Target, a cyclase family protein from Bacillota: MAKLQYDKVVDLSHEIVENQMPADPSLTQPSMKFFSRVGQKSDYNLETISYCPHTGTHMDAPFHIDNTKHAIEGWKADVLMGPAVIIKTGHPGAYVISKEDIITWEKKNGKIKPGDAVLFHTGHDANWSKGYDAYIKNGYTTVSPEAAEYLVSKKVRFVGTESISPDGPAPNSHKVLLSHEIPVLENVCNLESIKGTRCYTVGTFANVKGGTGVWVRLLALQ

Starting design, a 63-residue minibinder: SELEREIERLERQLEIARKKLKEAEAKKSPKSKKEAKRLIKEIKRLRLELHLAQMKLGPHPVI

This is the structural model for those sequences.
Amino acid sequence: MAKLQYDKVVDLSHEIVENQMPADPSLTQPSMKFFSRVGQKSDYNLETISYCPHTGTHMDAPFHIDNTKHAIEGWKADVLMGPAVIIKTGHPGAYVISKEDIITWEKKNGKIKPGDAVLFHTGHDANWSKGYDAYIKNGYTTVSPEAAEYLVSKKVRFVGTESISPDGPAPNSHKVLLSHEIPVLENVCNLESIKGTRCYTVGTFANVKGGTGVWVRLLALQ
Amino acid sequence: SELEREIERLERQLEIARKKLKEAEAKKSPKSKKEAKRLIKEIKRLRLELHLAQMKLGPHPVI
Repeated sequence: MAKLQYDKVVDLSHEIVENQMPADPSLTQPSMKFFSRVGQKSDYNLETISYCPHTGTHMDAPFHIDNTKHAIEGWKADVLMGPAVIIKTGHPGAYVISKEDIITWEKKNGKIKPGDAVLFHTGHDANWSKGYDAYIKNGYTTVSPEAAEYLVSKKVRFVGTESISPDGPAPNSHKVLLSHEIPVLENVCNLESIKGTRCYTVGTFANVKGGTGVWVRLLALQ
Repeated sequence: SELEREIERLERQLEIARKKLKEAEAKKSPKSKKEAKRLIKEIKRLRLELHLAQMKLGPHPVI
């Protein structure tokens, strides 16, 4: 019987807020319409939520960038559960994570092992509430294709970024990771609250058949 | 536009540098290792410049 012992839980997920998600302007913002309210001839509050799943803290499916690959329902249910490393890269804002950055980190902190998730702690999540220019337009930390290829070679379980994307406009690192069955998680936050370089992640997601992405609630246990 | 031409120039320079890096890494001499370190730094600079230029170009999907 597996046992999971921990002293604290860090929530690595942003709150979903109607019409206020930092995102590409082309994406449908979350919207919420109540059609039943307690005390207005009903005993229930009920709403319909409409949104693009590529807003907020979410996981991509390979179908996001490849018509021939599986959608969200093709991920194993436990893909977000397991050991993880936190790679602290320093400053928020525009930066490109190289293969050499990762190798240098490993020399100081220990090697990434098969099955580890990798979470890039850049500090860019501090810009989440500062508007489109600060979080997106003025640049953010990306992952180079060479870094993504290196992570594939290490057999990582998933890759998470505090940025809107591991890429600029061209999905180069999306393609590397997703084509090798490695989930991409975007808009991760609160990695500063994790001490040291390792945690255990826990997360689940709605099993949306045909979905290109899905909102996740990602947790770190220490 | 001038920005679009700059992006295309950076893309060409990046591709040349990537090809040269693969060649230098394959040779494994001390001279080739020094050249590879230079090329790694150049590629990192080019990727950052390209990212910033692309974000300036105006509306474009970033997912």

The binder's second helix lies across target Ala94, Val96, Tyr140 and Pro169, beside the acidic Glu100, Asp101 and Glu146. Its first helix also reaches Glu146, while its tail extends toward target Asp24, Leu27 and His54. Every structure and binding outcome here is computed, and none is measured. Each step alters the parent, meaning the best design so far.

## Step 1

How should the R18L, R47Y, H51F variant rank against the starting design in binding?

Prediction: Above it, becoming the parent. Binder Leu18 and Tyr47 replace two salt bridges to target Glu146 with packing, and Tyr47 also hydrogen-bonds to it. Binder Phe51 loses a hydrogen bond to target Tyr140 but adds Ala94, Thr142 and Gly168. Broader packing may explain the joint gain.

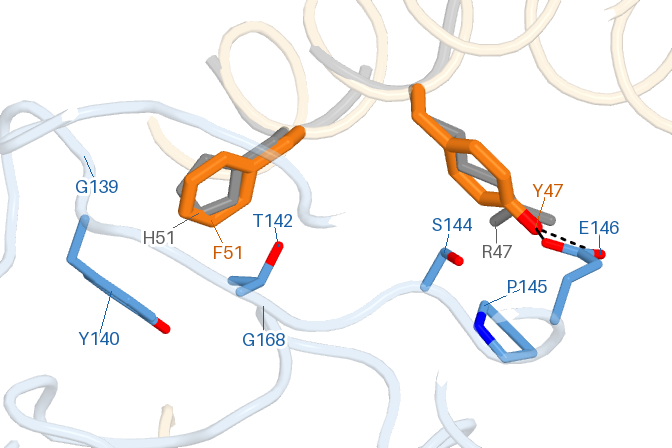
H51F and R47Y near target Tyr140 and Glu146, with old side chains gray, new ones orange and target residues blue. Here and below, any dashes link polar atoms that lie close in one sampled model; some don't hold up in repeat predictions, and the text doesn't count them.

## Step 2

Is E25G predicted to strengthen or weaken binding?

Prediction: Neither; binding stays about the same, and the parent remains. Glycine removes a negative charge near target Glu100 and makes no lasting contact, suggesting that this repulsion costs little.

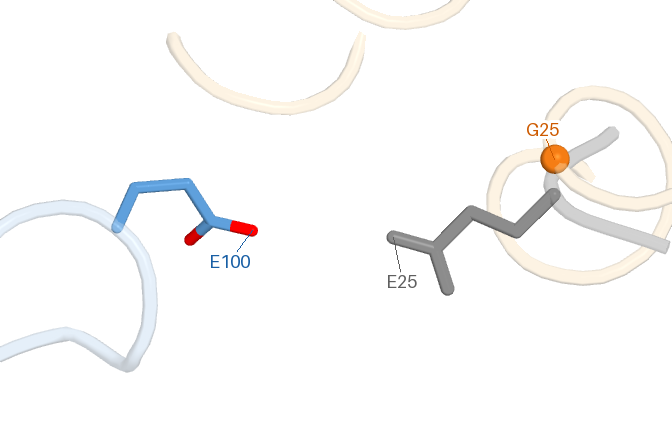
E25G beside target Glu100.

## Step 3

Might the L48E, F51W, P61R variant bind more poorly?

Prediction: Yes, far poorer binding is expected. In the parent, Leu48 and Phe51 rest against target Ala94, while Pro61 only grazes the target. The variant cannot be placed reliably, so its contacts offer no explanation.

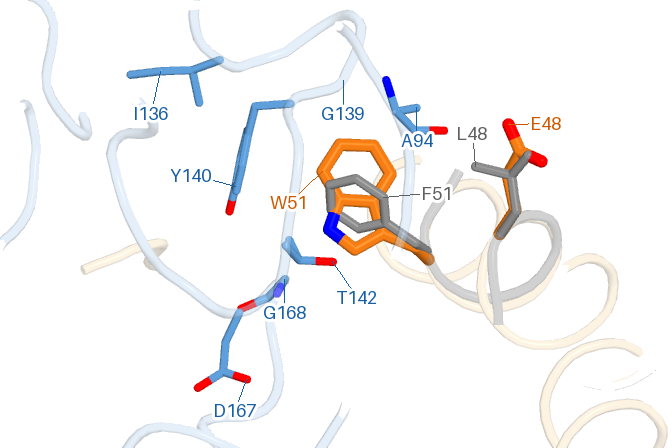
F51W and L48E with target Ala94 and Tyr140.

## Step 4

Up, down or flat: how do K44S, L52Y and I63Q affect binding?

Prediction: Down. Binder Ser44 loses lysine's salt bridge to target Asp101 and hydrogen bonds to Tyr95 and Ser98. Binder Gln63 shifts its packing from target His54 and His64 to Ala23, Leu27 and Ile164. These disruptions may outweigh binder Tyr52's new hydrogen bond to target Asn138.

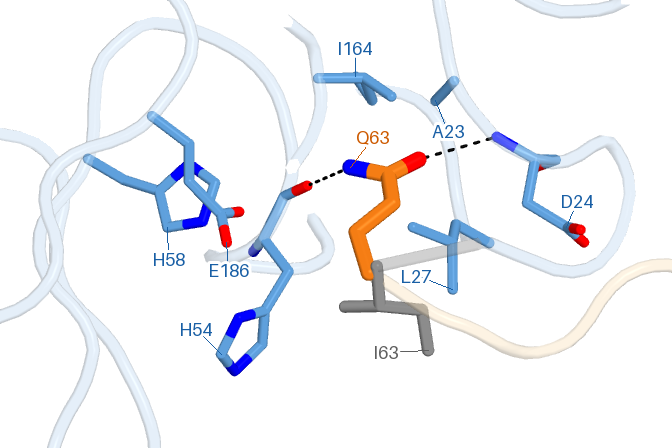
I63Q among target Ala23, Leu27 and His54.

## Step 5

How should the Y47H, Q54A, M55W variant rank against the parent?

Prediction: Far below it. Binder His47 keeps a hydrogen bond to target Glu146 but loses packing there and against Pro145. Binder Ala54 still touches target Pro169, and the tryptophan adds contacts, so the size of the drop is unexplained.

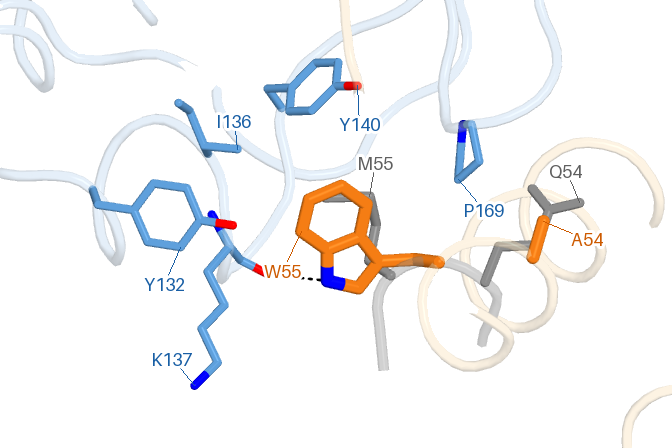
M55W and Q54A near target Ile136, Lys137 and Pro169.

## Step 6

Is F51Y predicted to strengthen or weaken binding?

Prediction: Neither; binding is similar, and the parent keeps Phe51. Tyrosine retains most of the packing and hydrogen-bonds to the backbone of target Tyr140, while binder Met55 loses target Ile136. Either ring seems to suit this patch.

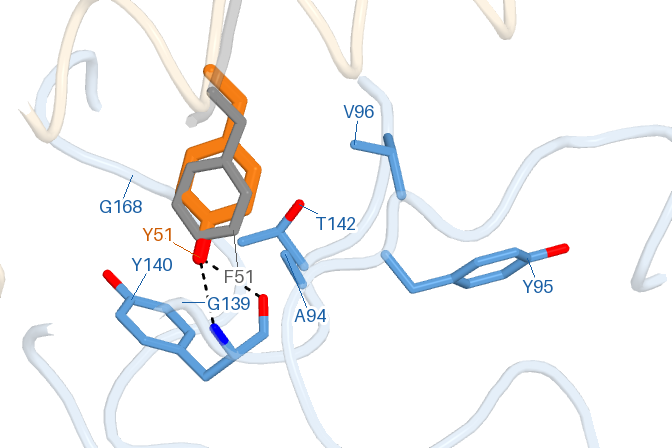
F51Y among target Ala94, Tyr140 and Thr142.

## Step 7

Might the L18H, L48I, I63Q variant bind more poorly?

Prediction: Yes, much more poorly. Binder His18 adds a hydrogen bond to target Glu146, and binder Ile48 adds packing against target Tyr95. Binder Gln63 rearranges as in step 4. Its presence in both losses suggests that the tail's end prefers a nonpolar side chain, though neither step isolates it.

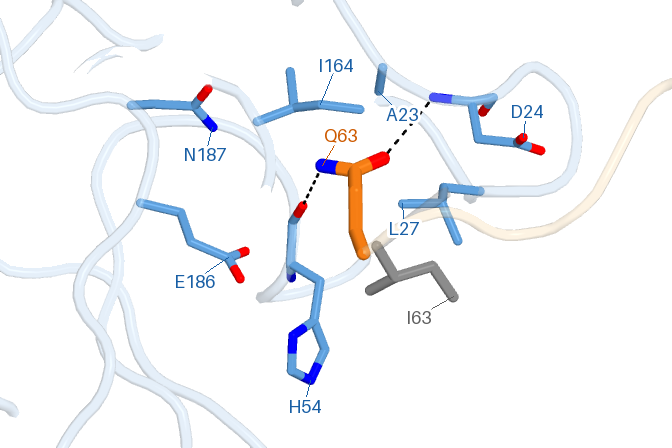
I63Q near target Asp24, His54 and Ile164.

## Step 8

Up, down or flat: how do L18R, Y47E and F51Y affect binding?

Prediction: Down. Binder Arg18 regains its salt bridge to target Glu146, but binder Glu47 puts a like charge beside that acid and keeps packing only against target Val96. Since F51Y alone is neutral, repulsion and lost packing are plausible causes.

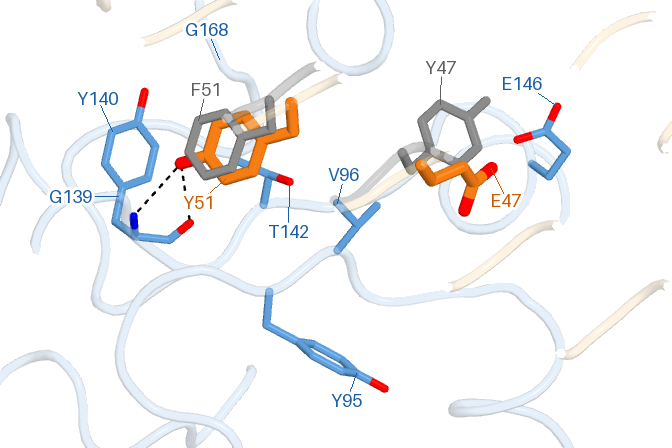
F51Y and Y47E with target Val96, Tyr140 and Glu146.

## Step 9

How should the K44N, L52W, M55R variant rank against the parent?

Prediction: Far below it. The changes remove binder Lys44, which pairs with target Asp101, and binder Met55, which lies against target Ile136, Lys137 and Pro169. Those losses may matter, but no dependable bound structure emerges to show what replaces them.

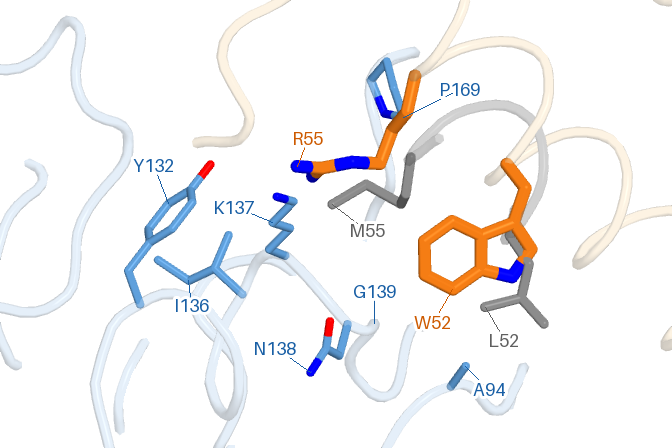
M55R and L52W with target Ala94, Ile136 and Lys137.

## Step 10

Is L18P predicted to strengthen or weaken binding?

Prediction: It should weaken it. Proline touches target Glu146 as leucine does, so contacts do not explain the loss. Lacking a backbone amide hydrogen, it probably disturbs the binder's first helix.

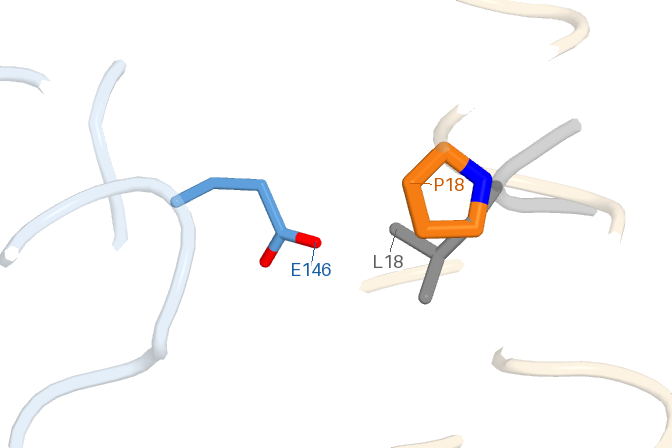
L18P beside target Glu146.

## Step 11

Might the G58N variant bind more poorly?

Prediction: No; it should bind better, and it becomes the parent. Binder Asn58 meets target Pro169, where glycine has no lasting contact. Along the binder's tail, Pro59 and His60 gain hydrogen bonds to target Tyr132 and Asp24, respectively, although His60 leaves target Pro169 and Ile63 loses its bond to target His174. Replacing flexible glycine may settle the loop into a better position.

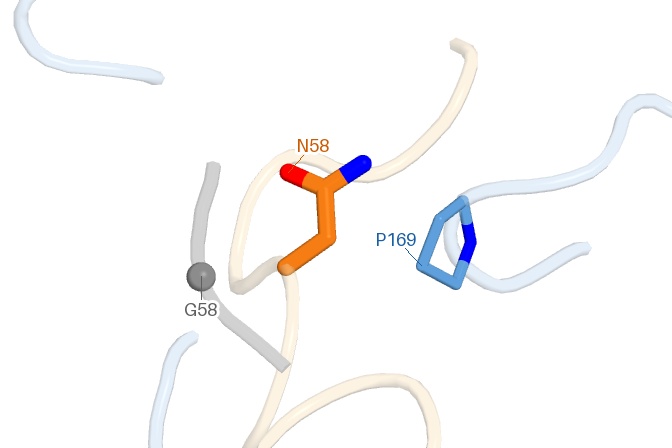
G58N beside target Pro169, with the old binder overlaid on the new pose.

## Step 12

Up, down or flat: how do I40R, F51Y and Q54E affect binding?

Prediction: Down. Binder Arg40 adds a salt bridge to target Glu100, binder Glu54 keeps the contact with target Pro169, and the tyrosine behaves as in step 6. These contacts give no clear reason for the decline.

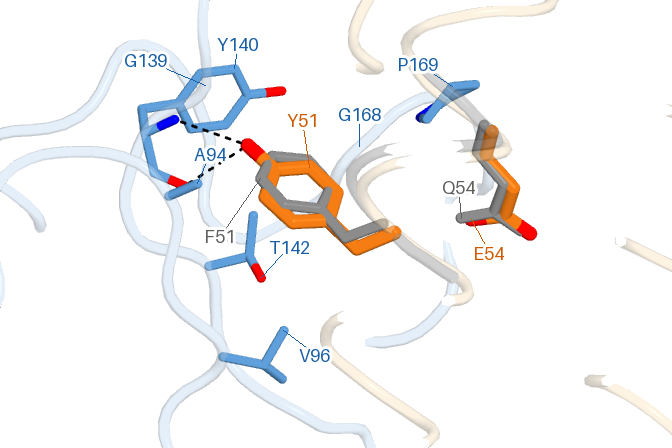
F51Y and Q54E near target Tyr140 and Pro169.

## Step 13

How should the H60R variant rank against the parent?

Prediction: Below it. In the binder's tail, arginine replaces histidine's hydrogen bond to target Asp24 with a salt bridge. That looks favorable, but restraining a long, flexible side chain may cost more than the pairing returns.

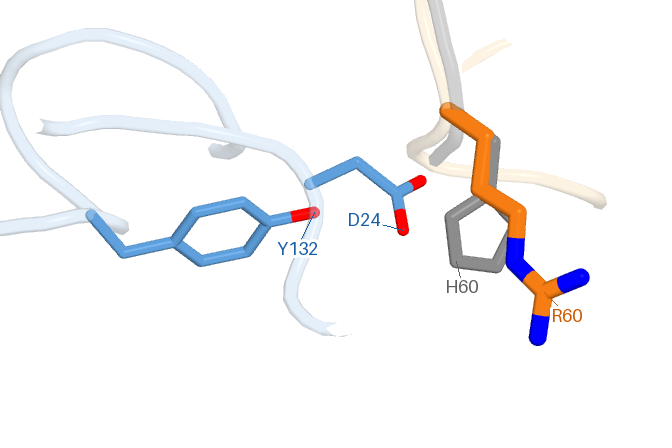
H60R with target Asp24 and Tyr132.

## Step 14

Are L21K, Y47R and N58D together predicted to strengthen or weaken binding?

Prediction: They should strengthen it, and all three are carried forward. Binder Lys21 forms a salt bridge with target Glu100, which leucine only brushes. Binder Arg47 trades some packing for a salt bridge to target Glu146, and binder Asp58 stays against target Pro169. Matching the target's acidic patch probably helps, though no change is isolated.

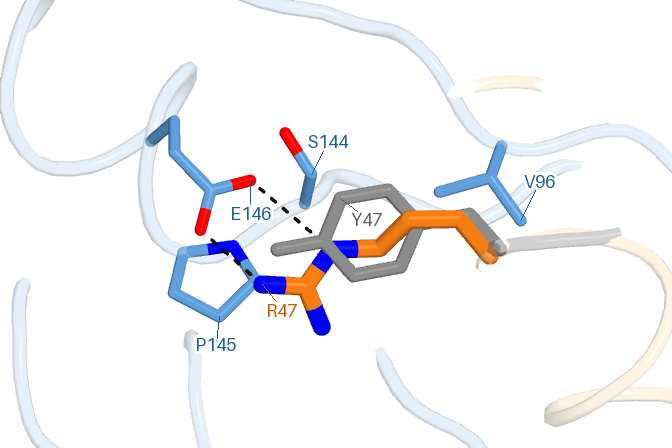
Y47R among target Val96, Pro145 and Glu146.

## Step 15

Might the F51N, D58Y, I63S variant bind more poorly?

Prediction: Yes, far poorer binding is expected. Binder Asn51 exchanges the ring's broad packing for a hydrogen bond to target Thr142. Binder Ser63 loses packing against target Leu27 and His54, while binder Tyr58 still meets target Pro169. Shrinking two nonpolar anchors into polar residues is the likely cause.

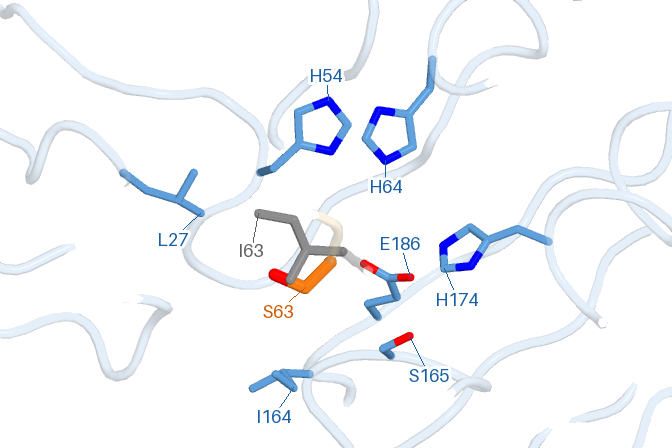
I63S near target Leu27, His54 and Ile164.

## What the target wants

The best design comes from step 14 and is predicted to bind far better than the start. It carries R18L, L21K, H51F and G58D, with Arg47 restored.

Final design: SELEREIERLERQLEIALKKKKEAEAKKSPKSKKEAKRLIKEIKRLRLELFLAQMKLDPHPVI

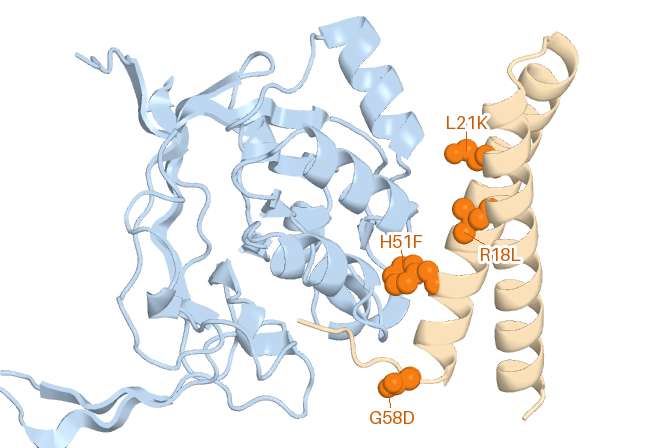
The final complex, with the target pale blue, the binder pale orange and side chains that differ from the start as orange spheres.

The predictions favor a nonpolar center, with phenylalanine or tyrosine at binder position 51 against target Ala94, Tyr140 and Thr142, flanked by binder Leu48 and Met55. Beside it they favor positive charges: binder Lys21, Lys44 and Arg47 pair with target Glu100, Asp101 and Glu146, respectively, although tyrosine also serves at 47. In the binder's tail they favor asparagine or aspartate at 58, histidine at 60 and isoleucine at 63.

They disfavor proline at binder position 18 and arginine at 60, each tested alone. Combined changes argue less firmly against an acid at 47, a small polar residue at 51, a polar residue at 63, and replacing Lys44 or Met55. An extra hydrogen bond or salt bridge does not by itself ensure better predicted binding.